An antibody Fv against the helices of FliJ

The surface this antibody covered was helical: a stretch near the start of the bacterial flagellar protein FliJ and a second stretch much later in the chain, together mixing charged side chains with hydrophobic patches. Every structure and binding effect described here was predicted by computation, and none was measured.

The target sequence: MAVPFHLQTLLDYRQLKERQAKQSLASALQRQEAVLVEINRMRAELDCLCRDFVRRQAEGLPAAEIDLYQRNIQLRQHQLHQLEDELQQKKAEVAEARNLLLKISTEKKSVERLRDRHEREQLQRQKRLEGAVLDEIALRNLGEMS

The starting design: VH: EVKLLESGPGLVQPSQTLSLTCTVSGFSLTDYLVSWVRQPPGKGLEWIAAILPNGNTHYNSALKSRLSINRDTSKSQVFLKMNSLQTEDTAIYFCTRDFSTYVFDYWGPGTMVTVSS VL: DIQMTQSPPSLSASLGDKVTITCQASQDVSSYVAWYQQKPGKAPRQLIRYGSYLDLGTPSRFSGSGSGRDFSFSISNVASEDIASYYCLQDYYLFTFGAGTKLEIK

The two are predicted to dock like this:
Amino acid sequence: MAVPFHLQTLLDYRQLKERQAKQSLASALQRQEAVLVEINRMRAELDCLCRDFVRRQAEGLPAAEIDLYQRNIQLRQHQLHQLEDELQQKKAEVAEARNLLLKISTEKKSVERLRDRHEREQLQRQKRLEGAVLDEIALRNLGEMS
Amino acid sequence: EVKLLESGPGLVQPSQTLSLTCTVSGFSLTDYLVSWVRQPPGKGLEWIAAILPNGNTHYNSALKSRLSINRDTSKSQVFLKMNSLQTEDTAIYFCTRDFSTYVFDYWGPGTMVTVSS
Amino acid sequence: DIQMTQSPPSLSASLGDKVTITCQASQDVSSYVAWYQQKPGKAPRQLIRYGSYLDLGTPSRFSGSGSGRDFSFSISNVASEDIASYYCLQDYYLFTFGAGTKLEIK
């Protein structure tokens, strides 16, 4: 009967930690992507607003409407700057999650190497035991033929 | 919003069995490990039992013979039983959760259990 | 089976001081140590995870360091709201708390 790996509970626990670290990285990447999508949408809207402002000025705009356009553009530029700052924060969160996953995965692999060594040792022990049984049977058969 | 809430009997007699319930919301018991941690009055924190996302259970080795942890994932509840209560089992009992390196990031308010005759 | 030896059991500090709390593990726990603050009558609050990573909302005057068996936790510029008990926890294999350190302001 093969001897159980005495660190199997630790390995199962390390595997749980690694699986959860992968989930954390995936979630951080999804949050980063959501901010990128919002930035791209805001840039397109600002671009549209700026082109509309240029067109309307060429057609003639009252001074009050020029002021409204300028305030709206400034507001959207401020909002875009806030989103770009948020993106940098999301990038930092992704980098942290990736670094932790690498560390957790390395620690799990250390325990896996101990399990792999244990399995090779059990296979080798089994082969020696089988050889000893076959040798004993052969010696018994020779003694009977005497 | 992540919440954990303990409930239990408050006062119990020596030799009886303690039954505690932790009701959770805002996360799934199939994703997070949940633990019970106790604190005797004026003393430190002691981890006592955990149930993993896959349903496997683990116990503090000093208490293992008296403990049982179970769950009902459909009701979002974790249960703790402790047999053969003694006065030194008097403590506040907390439930808390674990996920990767976010170990025990959310706690219930705790429930006081007094063991006296 | 992992033991966490936390010291000192109590500290008295003046406002603005730097204080340091230590934990020693009975075996190598890599960086799997977290630190908790517990105010009287409240549940513990995580401050630091995986040795040195500040939890969200933890002021930068809190810090943690160490790996293997020896871990430190420090509060720079101690404030009156820092009156609490502090605990280390290993989560390398299951969970073990240190005995705790009570911080008082004189």

HC and LC mark the antibody's heavy and light chains, each numbered sequentially, and residues without either label belong to the target.

Trial 1 changed HC F to T at position 99, along with LC Y to L at position 32, Y to K at position 53 and Y to I at position 92. HC F99 had lain against Q20 and Q23, while the tyrosines had hydrogen-bonded to E107, N99 and R14, respectively. The design scored far below the start. No reliable pose emerged, perhaps because so much aromatic surface went at once.

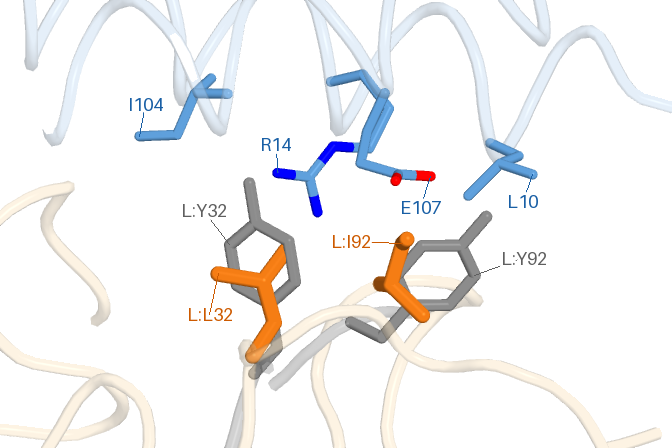
LC Y to I at position 92 and Y to L at position 32 near L10, R14, I104 and E107, with old side chains gray, new ones orange and target residues blue. Here and below, any dashes link polar atoms that lie close in one sampled model; the discussion ignores those that don't recur across predictions.

Trial 2 changed LC Y to L at position 93, which rested on T9 and L10. It scored above the start and became the running best. Leucine kept those contacts, LC L94 reached Y13, and the LC D91 backbone bonded to R14. The smaller side chain may have let the loop settle closer.

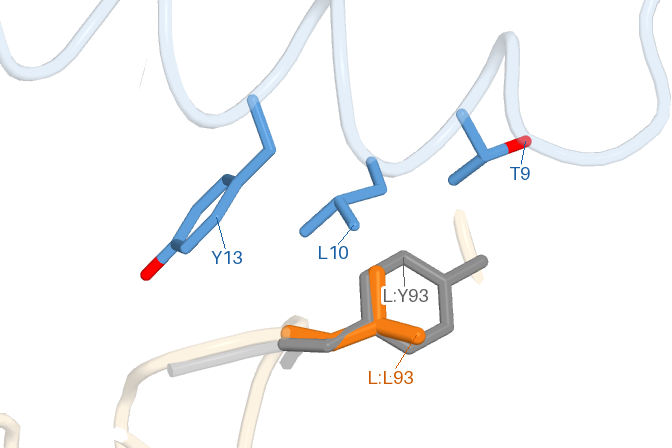
LC Y to L at position 93, beside T9, L10 and Y13.

Trial 3 combined HC F to L at position 99 with LC Y to E at position 32, D to V at position 91 and F to Q at position 95. The old residues had touched, in order, Q20 and Q23; R14, I104 and E107; R14; and Y13. The set was computed to be strongly unfavorable. The pose was uncertain, though a glutamate facing E107 would plausibly be repelled.

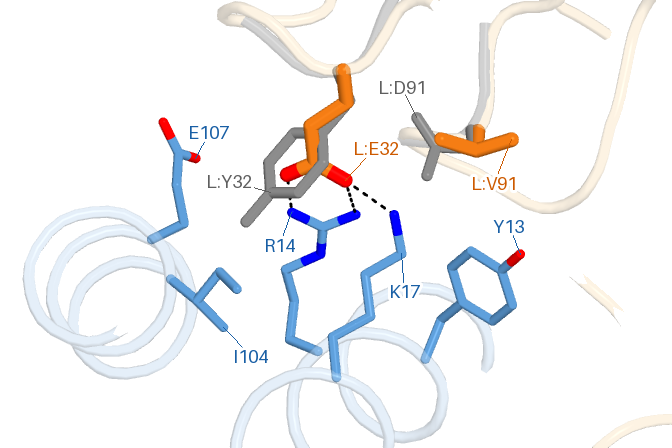
LC Y to E at position 32 and D to V at position 91, with Y13, R14, K17, I104 and E107.

Trial 4 made HC D to Q at position 98 and F to H at position 99, plus LC S to N at position 31 and F to V at position 95. HC D98 had paired with K17, LC S31 had grazed E107, and the phenylalanines had covered Q20, Q23 and Y13. By the score, it was inferior to the running best. New hydrogen bonds to Y13 and K103 apparently could not offset thinner packing and lost backbone bonds to K17 and Q20.

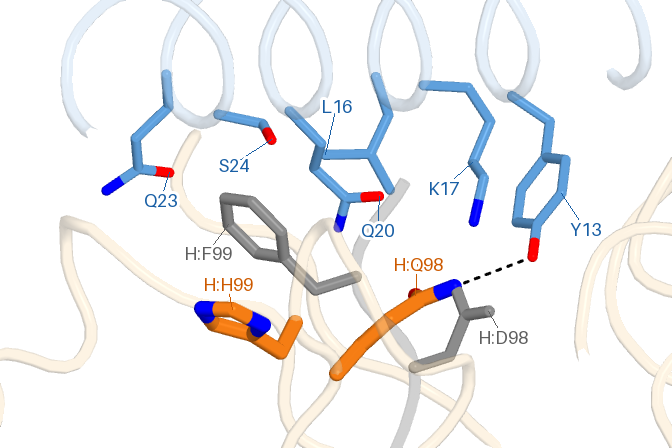
HC D to Q at position 98 and F to H at position 99, with Y13, K17, Q20 and Q23.

Trial 5 changed HC D to S at position 31 and N to R at position 56, and LC S to L at position 30 and L to G at position 94. HC D31 had bonded to Q20 through its backbone, HC N56 had no lasting contact, LC S30 had bonded to E107, and LC L94 had touched Y13. The combination was superior by the score and was carried forward. HC R56 formed a salt bridge with D12, a plausible but unisolated source of the gain. HC S31 kept the backbone bond, LC L30 leaned on E107, and LC G94 left the target, while HC L33 met Y13 and L16. The bridge from HC D98 to K17 disappeared.

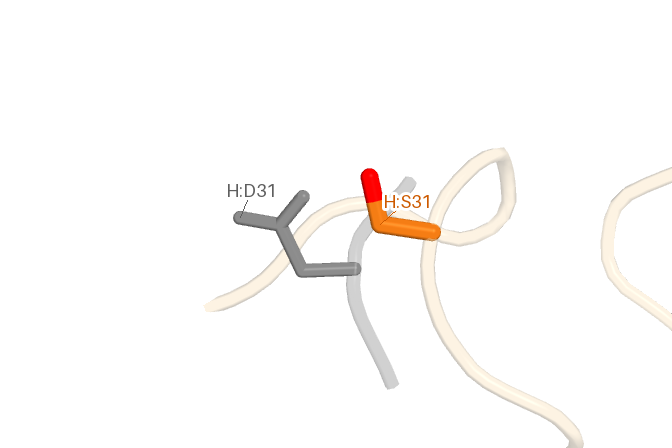
HC D to S at position 31, with no target residue near enough to be drawn.

Trial 6 changed HC T to L at position 101, which touched I104, and LC Y to D at position 92, which lay against R14. The pair was computed to be favorable and became the running best. Leucine spanned K17, L100 and I104, joining both helical stretches, and aspartate formed a salt bridge with R14. Either the added hydrophobic contact or the matched charge could have helped.

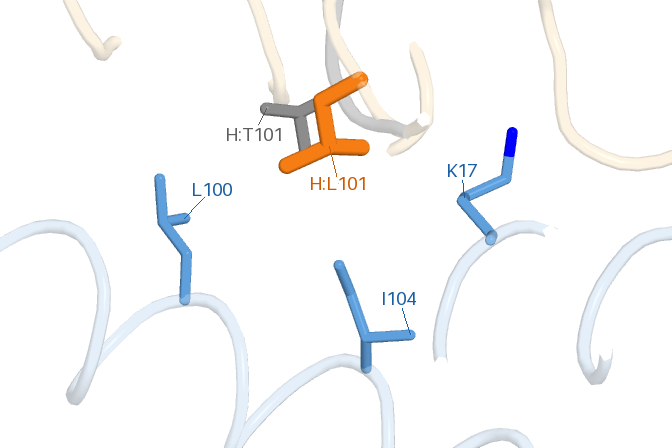
HC T to L at position 101, among K17, L100 and I104.

Trial 7 changed HC S to I at position 100 and LC L to I at position 54. The serine had hydrogen-bonded to the K17 backbone and to Q20, and the leucine had only brushed E96. This scored far below the running best. HC I100 reached Q23 and S24 but had no hydroxyl for K17, and LC R49 lost its bridge to E96. Extra packing seemed a poor trade for those polar links.

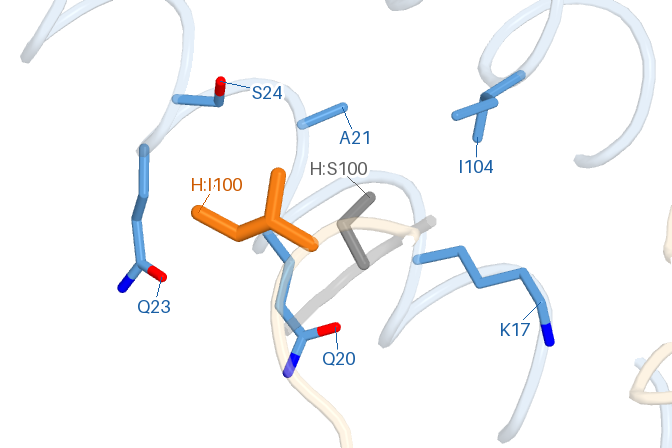
HC S to I at position 100, with K17, Q20, Q23 and S24.

Trial 8 made four HC edits: H to Y at position 58, F to Y at position 99, S to E at position 100 and Y to Q at position 102. These sites had touched T9 and Y13; Q20, Q23 and S24; K17 and Q20; and, faintly, S24. The result was far inferior by the score. HC Y58 bonded to D12 and HC E100 to S27, but HC Y99 scarcely reached Q20 and the bonds to K17 and Q20 from that loop vanished, suggesting it had slipped.

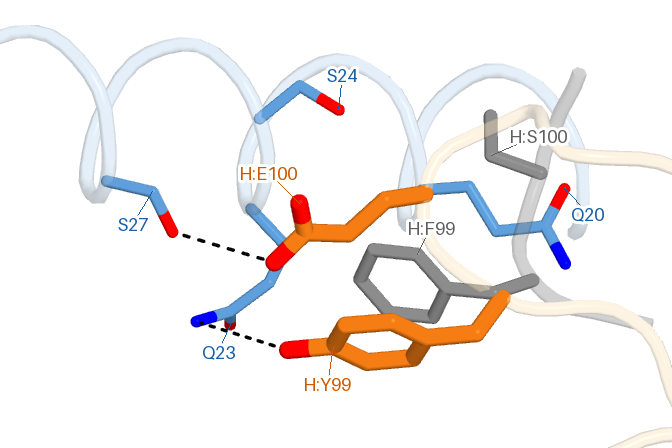
HC S to E at position 100 and F to Y at position 99 near Q20, Q23, S24 and S27, with the old binder superimposed on the new pose.

Trial 9 changed only LC D to W at position 91, which now held K17 through a salt bridge and a backbone bond. The edit was computed to be highly unfavorable. No dependable pose remained, probably because tryptophan removed the lysine's charge partner and crowded its site.

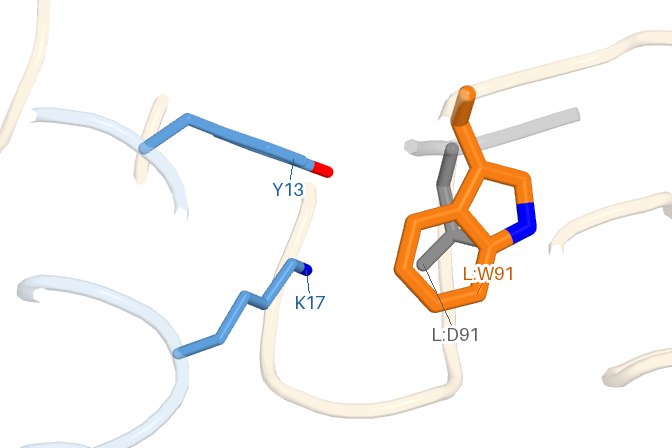
LC D to W at position 91, near Y13 and K17.

Trial 10 changed LC L to F at position 93, which sat on T9, L10 and Y13. It scored about level with the running best, so leucine stayed. Phenylalanine covered the same residues, suggesting that either hydrophobic shape suited this patch.

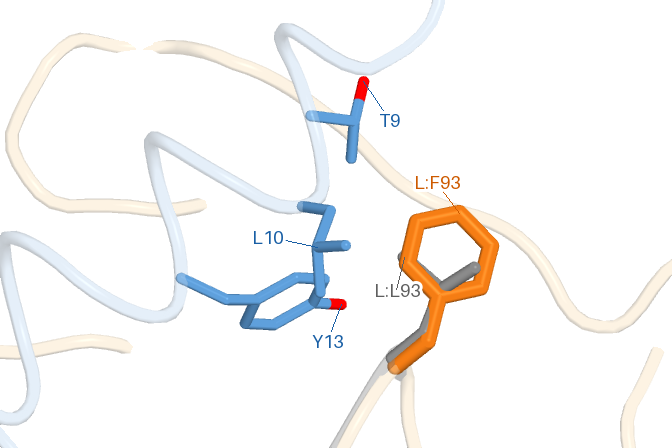
LC L to F at position 93, with T9, L10 and Y13.

Trial 11 changed HC L to G at position 52, which pressed against D12 and Y13. The score fell far below the running best. Glycine reached neither residue, HC L33 lost Y13 and L16, and HC H58 lost T9. The leucine had probably supported its neighbors as well.

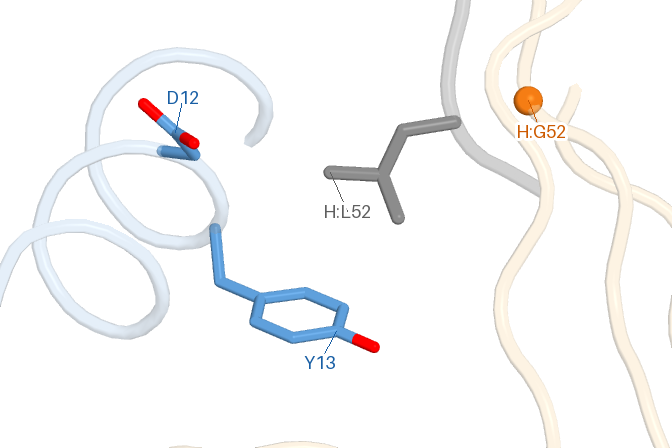
HC L to G at position 52, beside D12 and Y13.

Trial 12 changed LC Y to F at position 32 and L to Q at position 93. The tyrosine had lain against K17 and bonded to E107, and the leucine had covered T9, L10 and Y13. By the score, the pair was greatly inferior. With no trustworthy pose, the missing hydroxyl and the newly polar side chain both remained suspects.

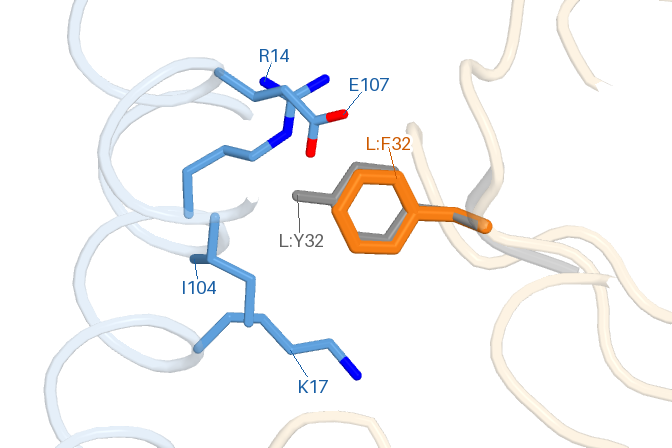
LC Y to F at position 32, with R14, K17, I104 and E107.

Trial 13 changed LC Y to S at position 32 alone, at that same site between K17 and E107. It scored far below the running best. Serine just grazed K17 and missed E107, and HC F99 lost Q23. A hydroxyl was apparently insufficient without the ring's reach and surface.

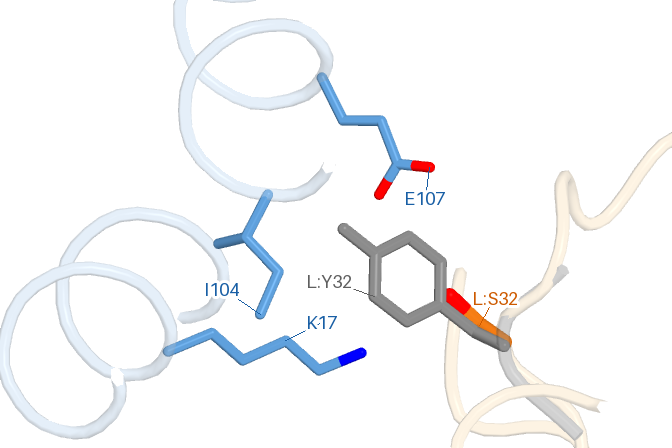
LC Y to S at position 32, with K17, I104 and E107.

Trial 14 changed LC Y to D at position 32 and D to N at position 91, both previously touching K17, the tyrosine also bonding to E107. This was computed to be very unfavorable. The pose was unresolved, but the edits plausibly hurt by setting an acid near E107 and neutralizing the partner of K17.

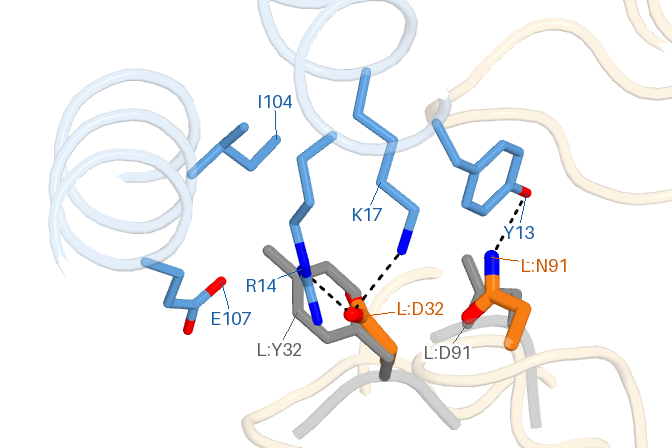
LC Y to D at position 32 and D to N at position 91, with Y13, R14, K17, I104 and E107.

Trial 15 changed HC R to K at position 56, the partner of D12, and HC S to T at position 100, which bonded to K17 and Q20. It proved far inferior by the score. Lysine kept the D12 bridge and threonine kept Q20, but the bond to the K17 backbone disappeared, as did the LC D91 salt bridge. Threonine's extra methyl may have disturbed a tight site, though it was not tested alone.

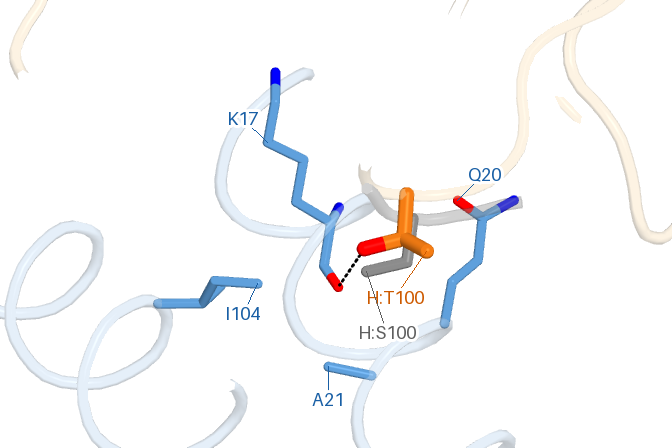
HC S to T at position 100, with K17, Q20, A21 and I104.

Trial 16 changed HC S to L at position 31, whose backbone bonded to Q20, and HC Y to Q at position 32, which skimmed Q20. The design scored below the running best. The backbone bond moved to R19, glutamine made only glancing contacts, and HC F99 and HC S100 loosened around Q20 and K17, which likely explained the drop.

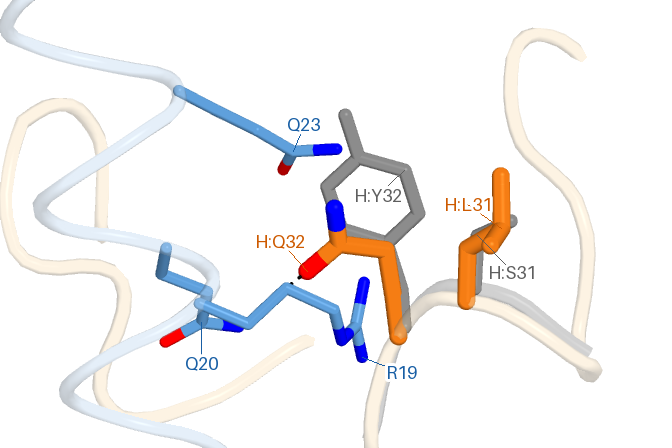
HC S to L at position 31 and Y to Q at position 32, with R19, Q20 and Q23.

Trial 17 paired HC F to L at position 99, over Q20, Q23 and S24, with LC L to F at position 93, over T9, L10 and Y13. It was computed to be unfavorable. LC F93 kept its contacts, whereas HC L99 retained only Q20. Since the LC edit alone had been neutral, losing the HC ring was the likelier cause.

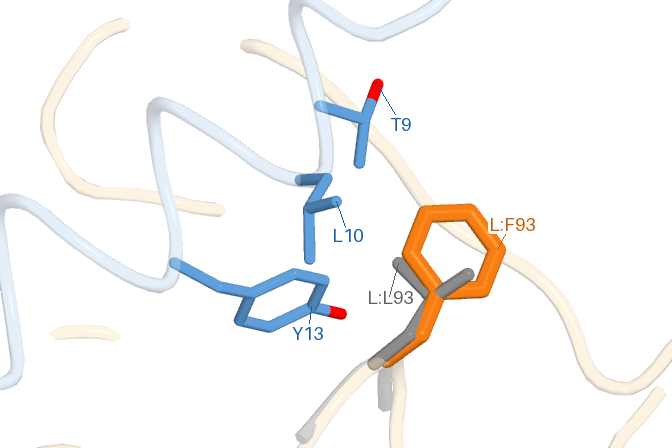
LC L to F at position 93, against T9, L10 and Y13.

The best design overall came from trial 6, carried the edits of trials 2, 5 and 6, and scored far above the start, with a confidently predicted interface.

Its sequence: VH: EVKLLESGPGLVQPSQTLSLTCTVSGFSLTSYLVSWVRQPPGKGLEWIAAILPNGRTHYNSALKSRLSINRDTSKSQVFLKMNSLQTEDTAIYFCTRDFSLYVFDYWGPGTMVTVSS VL: DIQMTQSPPSLSASLGDKVTITCQASQDVLSYVAWYQQKPGKAPRQLIRYGSYLDLGTPSRFSGSGSGRDFSFSISNVASEDIASYYCLQDDLGFTFGAGTKLEIK

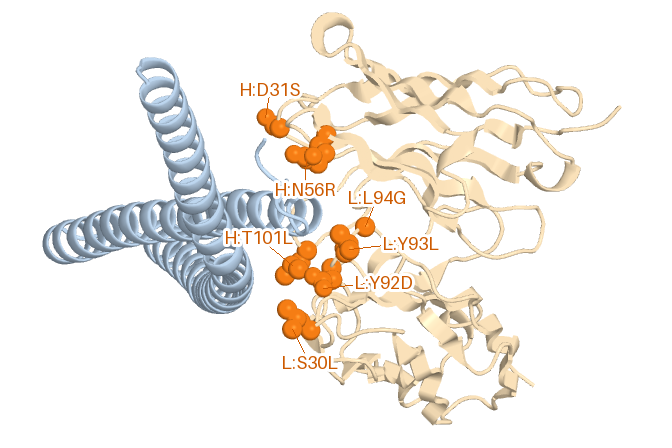
The final complex, with the target pale blue, the binder pale orange and side chains differing from the start as orange spheres.

The predictions favored a close fit around K17: aspartate at LC 91 for its charge, a small serine at HC 100 for its backbone, and tyrosine at LC 32 reaching across to E107. They favored leucine at HC 52, phenylalanine at HC 99, and leucine or phenylalanine at LC 93 for packing along the first helical stretch. Arginine at HC 56 facing D12, aspartate at LC 92 facing R14, and leucine at HC 101 over L100 and I104 also belonged to the preferred design, although each arrived with other edits. The predictions argued against shrinking LC 32 or HC 52, removing the charge at LC 91, enlarging HC 100, or replacing the phenylalanine at HC 99.